The target is VapC, a ribonuclease from an Acidobacteriota species; VapC proteins are the toxin halves of bacterial toxin-antitoxin pairs. The binder is a nanobody, a single antibody domain that meets its target mainly through three loops, CDR1, CDR2 and CDR3. Both chains are numbered sequentially from their first residue.

Target sequence: MAEHAEVLVDSSVWVDYFNGEDEAVERLNFLIHGARILVCGQIRQEVLQGSRDEKAFAKVEKQMALWESIPEEPADFTEAAHLFARLRWKGMTIPPSDCLIAAVAIRKNLLLYTSDADFDEIPRLRRYKP

Starting binder sequence: QVQLQESGGGLVQPGGSLRLSCAASGRTFNILSMSWFRQAPGKEREFVATAYSEGGRTFYADSVQGRFTVSRDNAKNTVYLQMNSLKPEDTAVYYCAILLQDPDGELEKYWGQGTQVTVSS

Co-folded model of the target and the binder:
């Protein structure tokens, strides 16, 4: 059982959920019952920009509006740049957007729920493990 | 088709206490969480506390942790917010919100009208 979990839910999970993937639907529905679900602006953009048409966009936007937002702050962009640079110095290339999501999670002390393995390389990042 | 009725707001001196309540009625057969938010003049609405249906789980904003207690009475579909050690910065309109899942699995969120809490000498 999840205790007092505050969970930043990444776009990879939302996409699987909206596509009806059985495992994602089951896990996210379980999480919805017991955890504080959060999203940031970068996650909202990534989920919405994948929509097929205007009708799909509006439907997803309505669903994403249910969840509490954690706005990015200037310090998050600086930390994201630092995370990106430190990983690159070690020969690893992680998308800048993932570094930003990680920075928000670290600043707010949130668990990140994601199916994206890129986040495994980011230090100090706490992961929600379903 | 869901109605939220808030009560308990008012004027209180610093260090005082208030108890807010919010009752949900109508099509409320699967309420997943009941929450409190607040909005001070000139500021954006912010999270205060939530009570979940599963296991009596609760969450609090850092600014109220240790001073506020959220609880719910599932038989009455009612959430309470006990506010102790109130400070002037707690002055805001307090909103009740519920997250509800319909029989088709679709999620809906409903908001109350708000109740004013004023902490002043």
């Amino acid at each position: 059982m999840a205790e007092h979990a505050e969970v930043l839910v990444d776009s990879s999970v939302w996409v699987d959920y909206f596509n009806g993937e059985d495992e994602a639907v089951e896990r996210l529905n379980f999480l919805i019952h017991g955890a504080r679900i959060l999203v940031c602006g970068q996650i909202r953009q990534e989920v919405l920009q994948g929509s097929r048409d205007e009708k799909a966009f509006a439907k997803v936007e309505k669903q994403m509006a249910l969840w509490e937002s954690i706005p990015e702050e200037p310090a998050d962009f600086t930390e994201a740049a630092h995370l990106f640079a430190r990983l690159r110095w070690k020969g690893m290339t992680i998308p800048p957007s993932d570094c930003l999501i990680a920075a928000v999670a670290i600043r707010k002390n949130l668990l990140l729920y994601t199916s994206d393995a890129d986040f495994d390389e980011i230090p100090r990042l706490r992961r929600y493990k379903p | 088709q869901v109605q939220l009725q808030e009560s308990g707001g008012g004027l209180v001196q610093p260090g005082g206490s208030l108890r807010l309540s919010c009752a949900a009625s109508g099509r409320t057969f699967n309420i997943l969480s009941m929450s409190w938010f607040r909005q001070a003049p000139g500021k954006e609405r912010e999270f205060v506390a939530t009570a979940y249906s599963e296991g009596g789980r609760t969450f609090y904003a850092d600014s109220v942790q240790g001073r506020f207690t959220v609880s719910r009475d599932n038989a009455k579909n009612t959430v309470y917010l006990q506010m102790n050690s109130l400070k002037p910065e707690d002055t805001a309109v307090y909103y009740c919100a519920i997250l509800l899942q319909d029989p088709d699995g679709e999620l809906e969120k409903y908001w109350g009208q708000g109740t004013q809490v004023t902490v002043s000498s």

The site on the target combines the end of a helix, carrying Ile32 and His33, with the turn through Gly34 and Ala35 that leads to Arg36 on a strand. The N-terminal stretch around His4 lies on one side, and the greasy pair Leu66 and Trp67 on another. In the starting design, binder Tyr52, Arg57, Thr58 and Phe59 of CDR2 cover the turn and the N-terminal stretch, while binder Leu99 and Leu107 of CDR3 rest on target Trp67. Binder Leu32 of CDR1 touches target His33.

Structures and outcomes alike are computed, not measured: each reported effect rests on how a structure prediction model scores the interface. Each design is compared with the reference, the best design so far, which at first is the starting binder.

## Design 1: tyrosine 52 to asparagine

Introducing tyrosine 52 to asparagine into the binder is predicted to increase its affinity for the target, and the edit is carried into the new reference. Tyr52, in CDR2, lies against target His33, Gly34 and Ala35, and its side chain hydrogen-bonds to the backbone of target Ala35 and Arg36. Asn52 keeps contact with target His33 and bonds to the backbone of target His33 and Ala35. Binder Leu32 also gains contact with target Ile32. A small amide probably suits the exposed backbone of this turn, though the lost packing means the contacts explain the gain only in part.

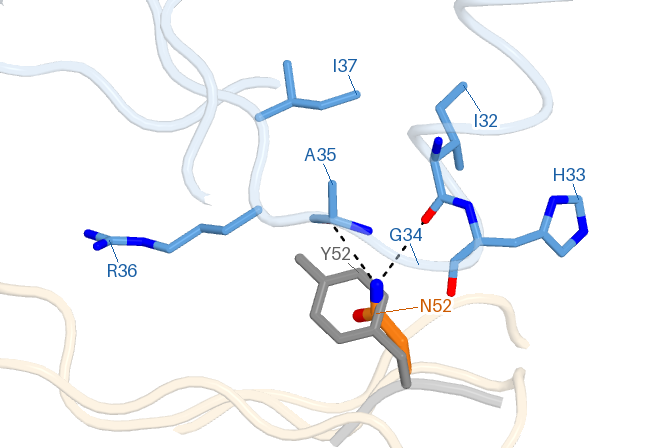
Tyrosine 52 to asparagine beside target His33, Gly34 and Ala35, with the old side chain gray, the new one orange and the target's residues blue. Here and below, any dashes link polar atoms that lie close in one sampled model; the description keeps to bonds found in a majority of the models.

## Design 2: asparagine 52 to lysine, phenylalanine 59 to alanine

The asparagine 52 to lysine and phenylalanine 59 to alanine double substitution is predicted to reduce affinity for the target by a large margin, so the reference stands. Before the edits, Asn52 bonds to the turn, and Phe59, also in CDR2, packs against target Ala5, Glu6, Ala35 and Arg36. Afterward the model settles on no reliable placement for either residue. Alanine is probably too small to replace the surface that Phe59 covers, but the two edits came together and neither can be singled out.

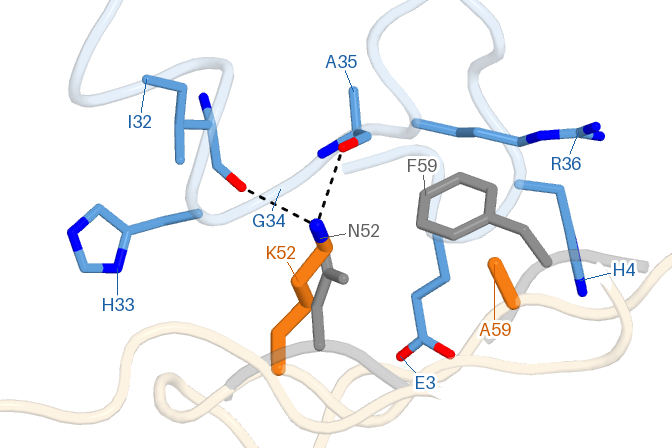
Asparagine 52 to lysine and phenylalanine 59 to alanine, near target His4, His33, Ala35 and Arg36.

## Design 3: phenylalanine 59 to tyrosine

Phenylalanine 59 to tyrosine vs. the reference: predicted to be about equivalent, and not carried forward. Tyr59 keeps the contacts of Phe59, adds target His4 and Gly34, and its side chain bonds to the backbone of target Ala5 and Gly34. Nearby, binder Asn52 and Ser53 gain bonds to the backbone of target Gly34 and His33 respectively. The picture looks richer, yet the prediction barely moves. One possible reason is that polar groups give up bonds to water when they are buried, which offsets what they gain.

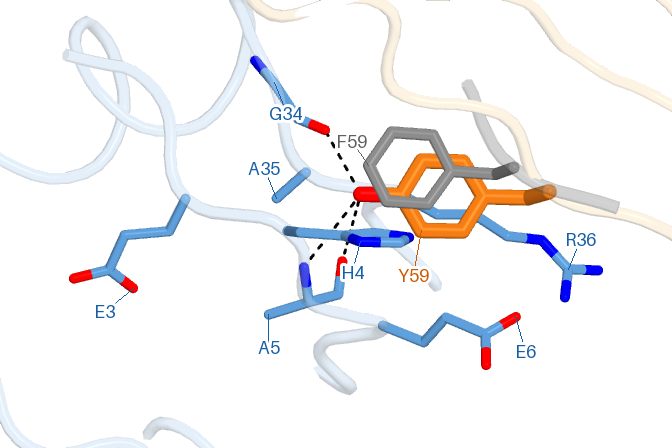
Phenylalanine 59 to tyrosine, near target His4, Ala5, Gly34 and Arg36.

## Design 4: glutamate 54 to threonine, leucine 99 to arginine

Introducing glutamate 54 to threonine and leucine 99 to arginine into the binder is predicted to decrease its affinity for the target greatly; the reference is unchanged. Glu54, in CDR2, rests against target His33, and Leu99, in CDR3, against target Trp67. With both replaced, the predicted complex is too uncertain for new contacts to be read. Arginine puts a charge where a greasy side chain had met a large aromatic ring, a likely penalty, although the share owed to Thr54 is unknown.

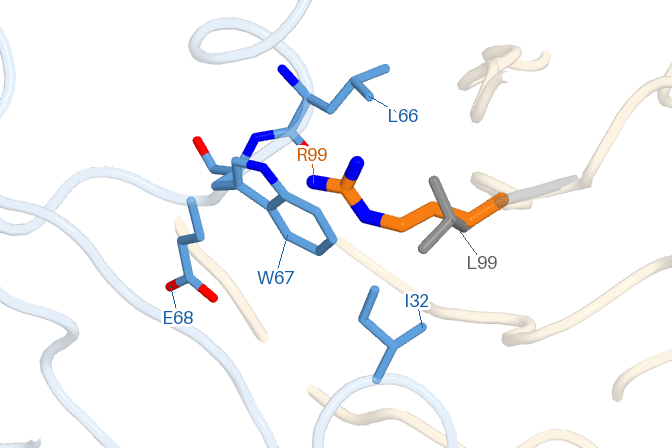
Leucine 99 to arginine, near target Leu66 and Trp67, with the variant laid onto the earlier design's pose.

## Design 5: serine 53 to glycine, lysine 109 to phenylalanine

The serine 53 to glycine and lysine 109 to phenylalanine double substitution is predicted to be nearly neutral with respect to affinity for the target, and the reference stays. Ser53, in CDR2, only grazes target His33. Lys109, in CDR3, lies along target Leu66 and bonds to its backbone. In the new model the binder sits differently: Phe109 packs against target Phe30 and His33, and Gly53 is merely near target Glu68. An aromatic side chain can plausibly find other greasy or aromatic partners, but the altered pose prevents a residue-by-residue comparison.

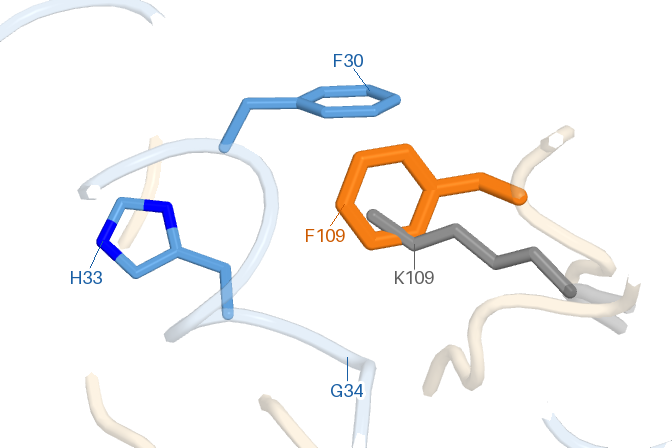
Lysine 109 to phenylalanine, near target Phe30 and His33, with the old binder laid onto the new pose.

## Design 6: glutamate 106 to aspartate, leucine 107 to aspartate

Glutamate 106 to aspartate with leucine 107 to aspartate vs. the reference: predicted to be far weaker, and set aside. Both positions are in CDR3. Glu106 makes only marginal contact with target Gln63, whereas Leu107 packs on target Leu66 and Trp67. No dependable arrangement is predicted for the two aspartates. A short, charged side chain at 107 is a poor match for that greasy surface, which probably matters here, though the edits were not separated.

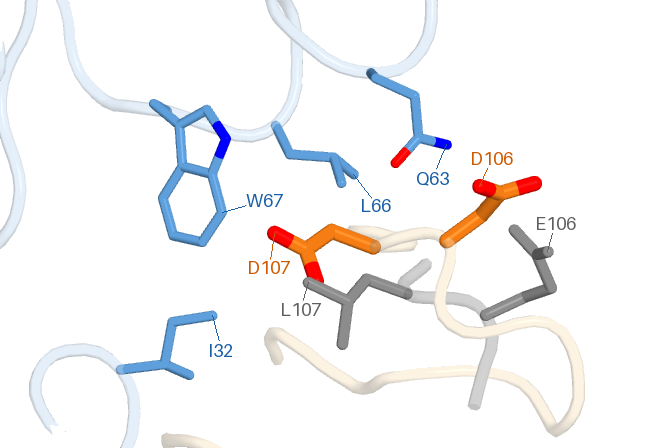
Leucine 107 to aspartate and glutamate 106 to aspartate, near target Gln63, Leu66 and Trp67, with the variant laid onto the earlier design's pose.

## Design 7: asparagine 52 to glycine, glutamate 54 to serine

Introducing asparagine 52 to glycine and glutamate 54 to serine into the binder is predicted to decrease its affinity for the target severely, so neither edit is kept. The reference has Asn52 bonded to the backbone of target His33 and Ala35, with Glu54 packed beside it on the same histidine. The new model gives no trustworthy contacts at either position. Glycine has no side chain with which to hold the turn, a likely part of the loss; the contribution of Ser54 remains open.

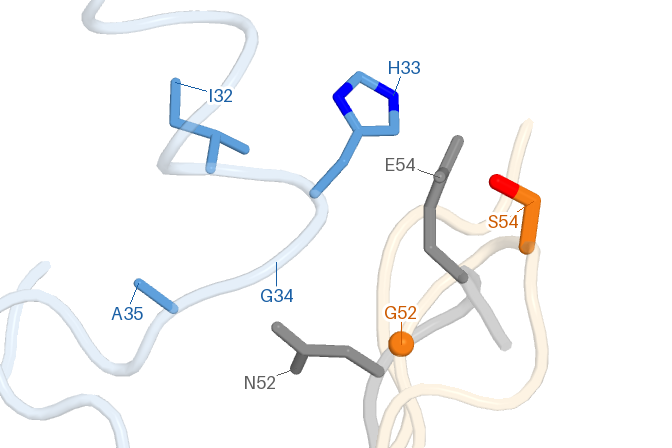
Asparagine 52 to glycine and glutamate 54 to serine, near target His33, Gly34 and Ala35.

## Design 8: glutamate 54 to leucine

The glutamate 54 to leucine substitution is predicted to be close to neutral with respect to affinity for the target, and the reference is retained. Glu54 packs on target His33. Leu54 does the same, reaches target Gly34 as well, and forms a hydrogen bond between its own backbone and that of target His33. Packing at this edge seems not to depend on the glutamate's charge.

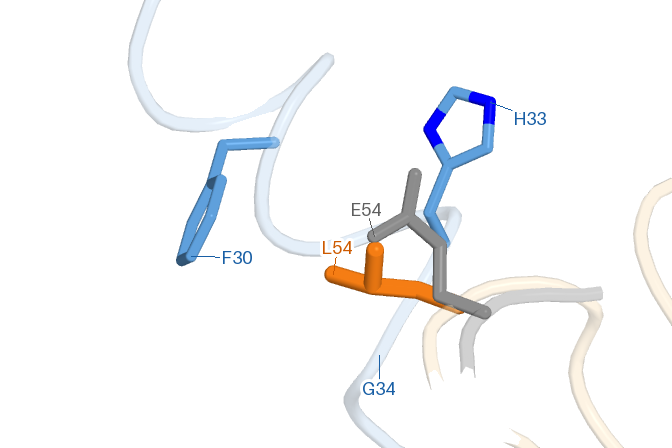
Glutamate 54 to leucine, near target His33 and Gly34.

## Design 9: leucine 107 to glutamine, glutamate 108 to valine

Leucine 107 to glutamine with glutamate 108 to valine vs. the reference: predicted to be weaker, and not adopted. Leu107 again supplies the contact with target Leu66 and Trp67, while its CDR3 neighbor Glu108 only brushes target Leu66. Neither replacement is placed with confidence. Glutamine is polar where the target is greasy, a plausible cost, but this design alone cannot separate it from the effect of Val108.

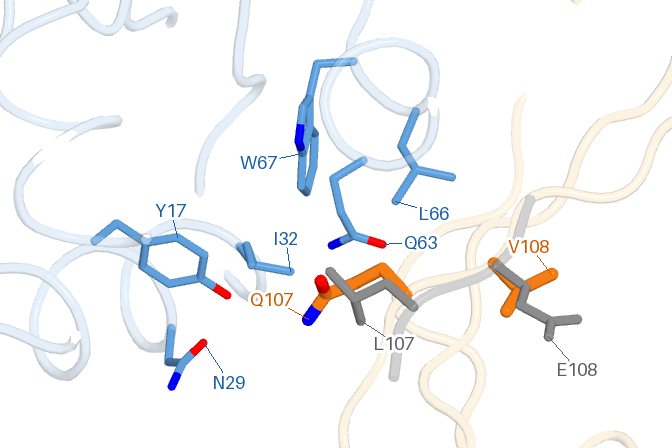
Leucine 107 to glutamine and glutamate 108 to valine, near target Gln63, Leu66 and Trp67.

## Design 10: asparagine 52 to tyrosine, glutamine 101 to arginine

Introducing asparagine 52 to tyrosine and glutamine 101 to arginine into the binder is predicted to increase its affinity for the target, and both edits enter the new reference. Tyr52 regains its packing on target His33, Gly34 and Ala35 and bonds to the backbone of Ala35. In CDR3, Gln101 had no lasting contact, whereas Arg101 hydrogen-bonds to target Asn29. Binder Leu32 loses target Ile32, and binder Phe59 loses target Ala35. Because residue 52 is tyrosine again, this design is the starting binder plus Arg101 alone. It is predicted to surpass that binder too, so the arginine helps in that setting, probably through its longer, polar reach.

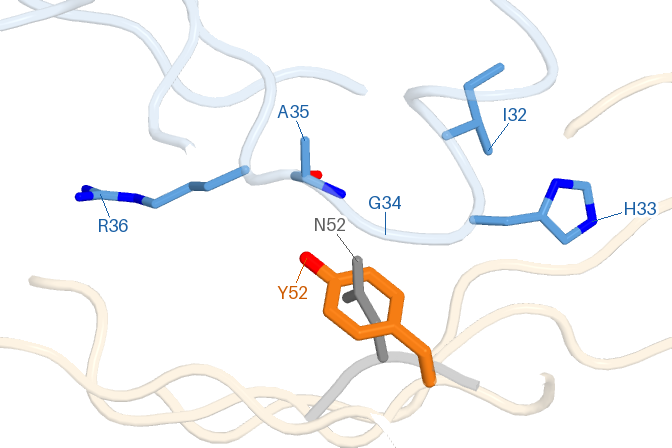
Asparagine 52 to tyrosine, near target His33, Gly34 and Ala35.

## Design 11: leucine 32 to valine, glutamate 108 to valine

The leucine 32 to valine and glutamate 108 to valine double substitution is predicted to be roughly neutral with respect to affinity for the target; the reference stays in place. Leu32, in CDR1, lightly touches target Ile32 and His33, and Val32 packs on both. Residue 108 stays at the margin of target Leu66 before and after. Valine is greasy like leucine, which probably explains the tolerance at 32. That Val108 is accepted here also hints that Gln107 was the costlier edit in design 9.

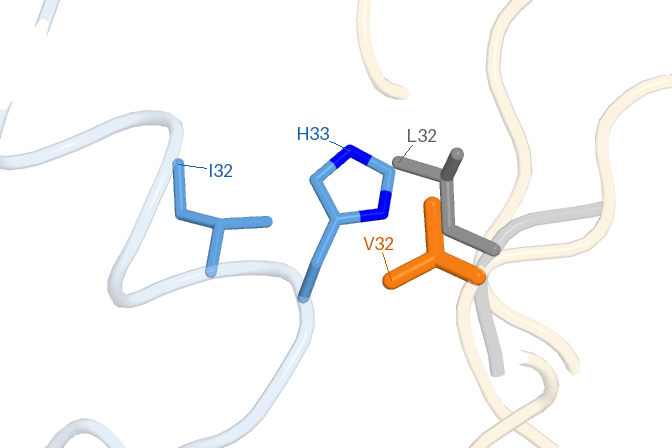
Leucine 32 to valine, near target Ile32 and His33.

## Design 12: tyrosine 52 to lysine, leucine 99 to phenylalanine

Tyrosine 52 to lysine with leucine 99 to phenylalanine vs. the reference: predicted to be weaker, and left behind. Lys52 bonds to the backbone of target Ile32 and Ala35 and packs on target His33 and Gly34, but loses its packing on Ala35. Phe99 holds target Trp67 and adds Leu66, while binder Leu107 gives up Leu66. Binder Phe59 regains target Ala35. Lysine's charge next to target Arg36 may be unfavorable, yet most contacts survive, and they do not settle which edit costs more.

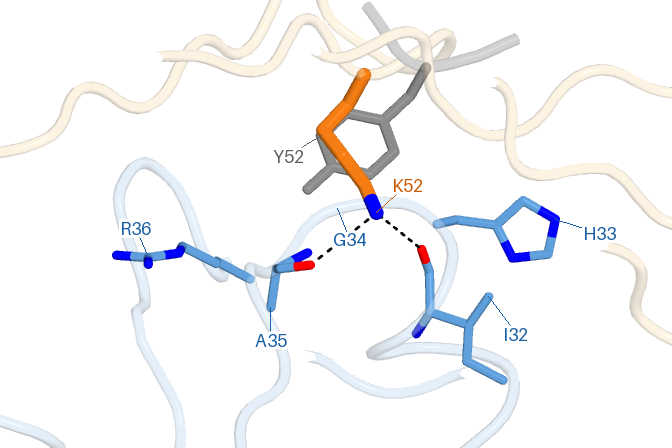
Tyrosine 52 to lysine, near target His33, Gly34 and Ala35.

## Design 13: leucine 32 to serine, leucine 99 to proline

Introducing leucine 32 to serine and leucine 99 to proline into the binder is predicted to decrease its affinity for the target drastically, and the reference holds. Leu32 is lightly placed by target Ile32 and His33, and Leu99 packs on target Trp67. After the edits, no firm position is predicted for either residue. Serine is small and polar and proline is rigid, so both probably serve these greasy contacts poorly; their shares cannot be divided.

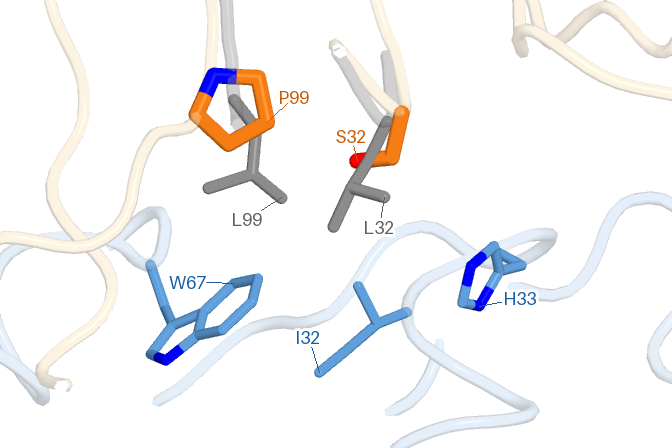
Leucine 32 to serine and leucine 99 to proline, near target Ile32, His33 and Trp67, with the variant laid onto the earlier design's pose.

## Design 14: phenylalanine 59 to isoleucine, leucine 107 to tyrosine

The phenylalanine 59 to isoleucine and leucine 107 to tyrosine double substitution is predicted to enhance affinity for the target by a large margin, and both edits join the reference. Ile59 keeps target His4 and Arg36 but drops Glu6. Tyr107 trades target Leu66 for Ile32, stays on Trp67, and hydrogen-bonds to target Asn29. Binder Leu32 gains packing on target His33 as binder Glu54 loses it. Tyrosine can offer both a ring and a polar hydroxyl, which plausibly suits this mixed patch, but the gain belongs to the pair.

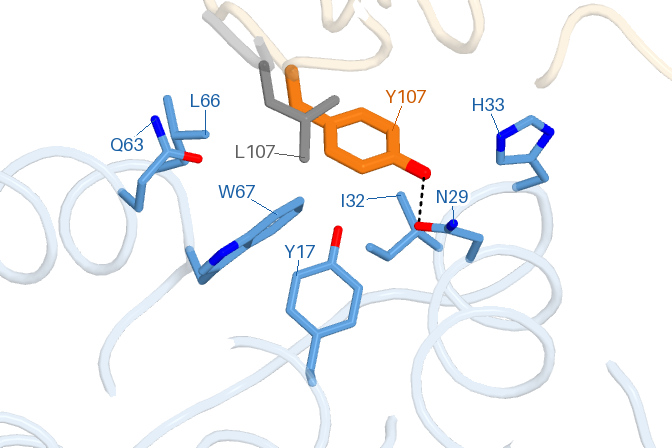
Leucine 107 to tyrosine, near target Asn29, Ile32 and Trp67.

## Design 15: tyrosine 52 to glycine, arginine 101 to leucine

Tyrosine 52 to glycine with arginine 101 to leucine vs. the reference: predicted to be far weaker, and dropped. Tyr52 spans target His33, Gly34 and Ala35 and bonds to the backbone of Ala35 and Arg36; Gly52 keeps no stable contact. Arg101 by now sits only loosely near target Asn29 and His33, whereas Leu101 packs on target Tyr17, Ile32 and Trp67 and bonds to Asn29 through its own backbone. The binder also shifts. New greasy contacts at 101 apparently do not make up for the missing side chain at 52.

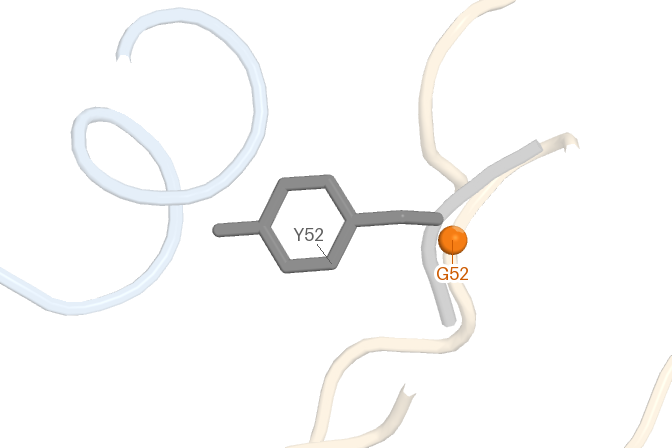
Tyrosine 52 to glycine, with the old binder laid onto the new pose and no target residue close enough to be drawn.

## Design 16: leucine 99 to tyrosine, tyrosine 107 to phenylalanine

Introducing leucine 99 to tyrosine and tyrosine 107 to phenylalanine into the binder is predicted to decrease its affinity for the target markedly, by a large step, so the reference remains. Leu99 packs on target Trp67, and Tyr107 joins target Asn29, Ile32 and Trp67. The model finds no convincing pose for the new pair. Phenylalanine lacks the hydroxyl of tyrosine, so the bond to target Asn29 cannot be kept, a likely cost. Tyr99 may contribute as much.

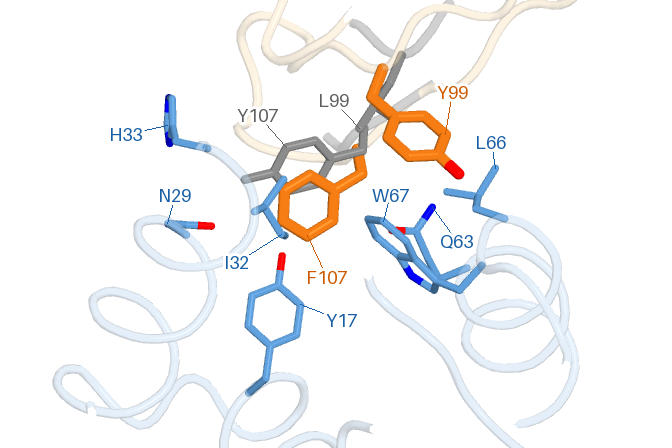
Tyrosine 107 to phenylalanine and leucine 99 to tyrosine, near target Asn29, Ile32 and Trp67.

## Design 17: isoleucine 59 to phenylalanine, tyrosine 107 to proline

The isoleucine 59 to phenylalanine and tyrosine 107 to proline double substitution is predicted to reduce affinity for the target by a wide margin, and the reference does not change. Phe59 packs on target Ala5, Glu6, Ala35 and Arg36 but leaves His4. Pro107 touches target Ile32 and Leu66, losing Trp67 and the bond to Asn29. Elsewhere, binder Leu32, Phe47 and Glu54 gain target Ile32, Glu68 and His33 respectively. More contacts do not mean a better prediction here; the loss of tyrosine's ring and hydroxyl is one probable reason.

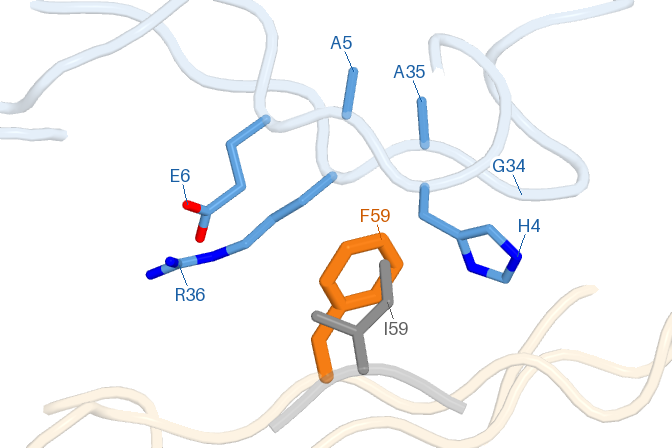
Isoleucine 59 to phenylalanine, near target His4, Ala5, Glu6 and Arg36.

## Design 18: tyrosine 52 to arginine, isoleucine 59 to threonine

Tyrosine 52 to arginine with isoleucine 59 to threonine vs. the reference: predicted to be far weaker, and not carried forward. Arg52 still packs on target Gly34 and Ala35 and bonds to the backbone of Ala35, but it loses target His33 and the bond to Arg36. Thr59 is barely in reach of target His4 and no longer packs on Arg36. A second positive charge beside target Arg36 is a plausible penalty, though the smaller, more polar Thr59 may share the blame.

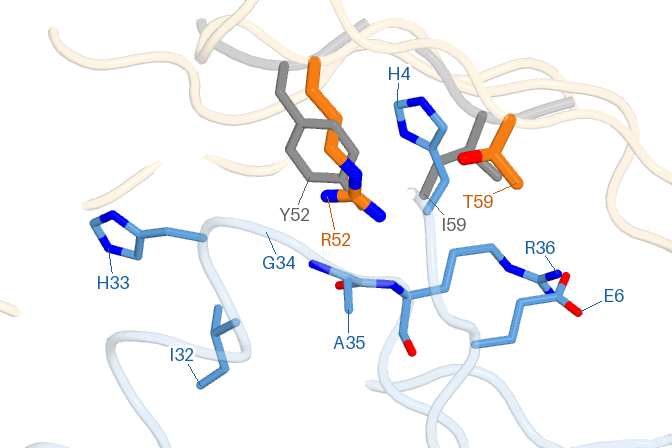
Tyrosine 52 to arginine and isoleucine 59 to threonine, near target His4, His33, Ala35 and Arg36.

## The best design

The best prediction belongs to design 14, expected to be far stronger than the starting binder. It differs from that binder by three edits: glutamine 101 to arginine, phenylalanine 59 to isoleucine and leucine 107 to tyrosine.

Final binder sequence: QVQLQESGGGLVQPGGSLRLSCAASGRTFNILSMSWFRQAPGKEREFVATAYSEGGRTIYADSVQGRFTVSRDNAKNTVYLQMNSLKPEDTAVYYCAILLRDPDGEYEKYWGQGTQVTVSS

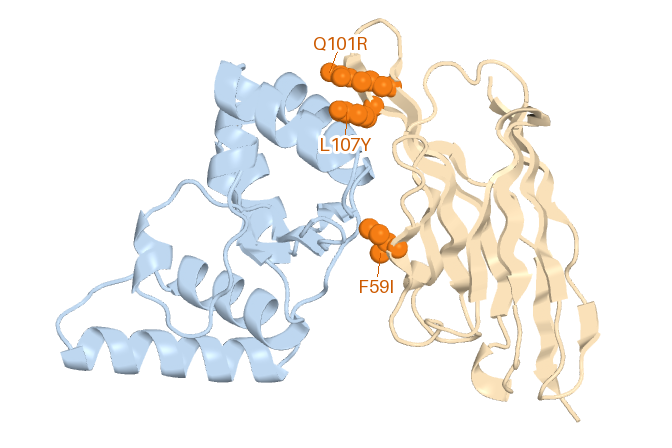
The whole final complex, with the target pale blue, the binder pale orange and the side chains that differ from the start shown as orange spheres.

## What this target wants from a binder

The predictions favor a binder that holds the target's turn from His33 to Arg36 with CDR2 and covers Ile32 and Trp67 with CDR3. At binder position 52, they favor a side chain that both packs and bonds to the turn's backbone. Tyrosine and asparagine each serve, and asparagine was better in the starting binder. Glycine, lysine and arginine appear only in weaker designs, always beside another edit.

Binder position 59 favors a greasy side chain against target His4 and Arg36. Phenylalanine and tyrosine are about equal in an early setting, and isoleucine belongs to the best design; alanine and threonine appear only in much weaker pairs. Binder position 107 favors tyrosine, which meets target Ile32, Trp67 and Asn29 together. Aspartate, glutamine, phenylalanine and proline all accompany losses, though never alone.

Leucine at binder position 99 is best left against target Trp67: arginine, phenylalanine, proline and tyrosine each coincide with a weaker prediction. Position 32 accepts leucine or valine, while serine appears in a poor pair. Arginine at 101 helps the starting binder, even though its contact is loose in the final one. Position 54 tolerates leucine in place of glutamate.

The things to avoid are charge on the greasy CDR3 patch, added positive charge near target Arg36, and loss of the side chain at 52. Counting contacts is also a poor guide, since designs with added contacts were sometimes predicted to be no better, or much worse.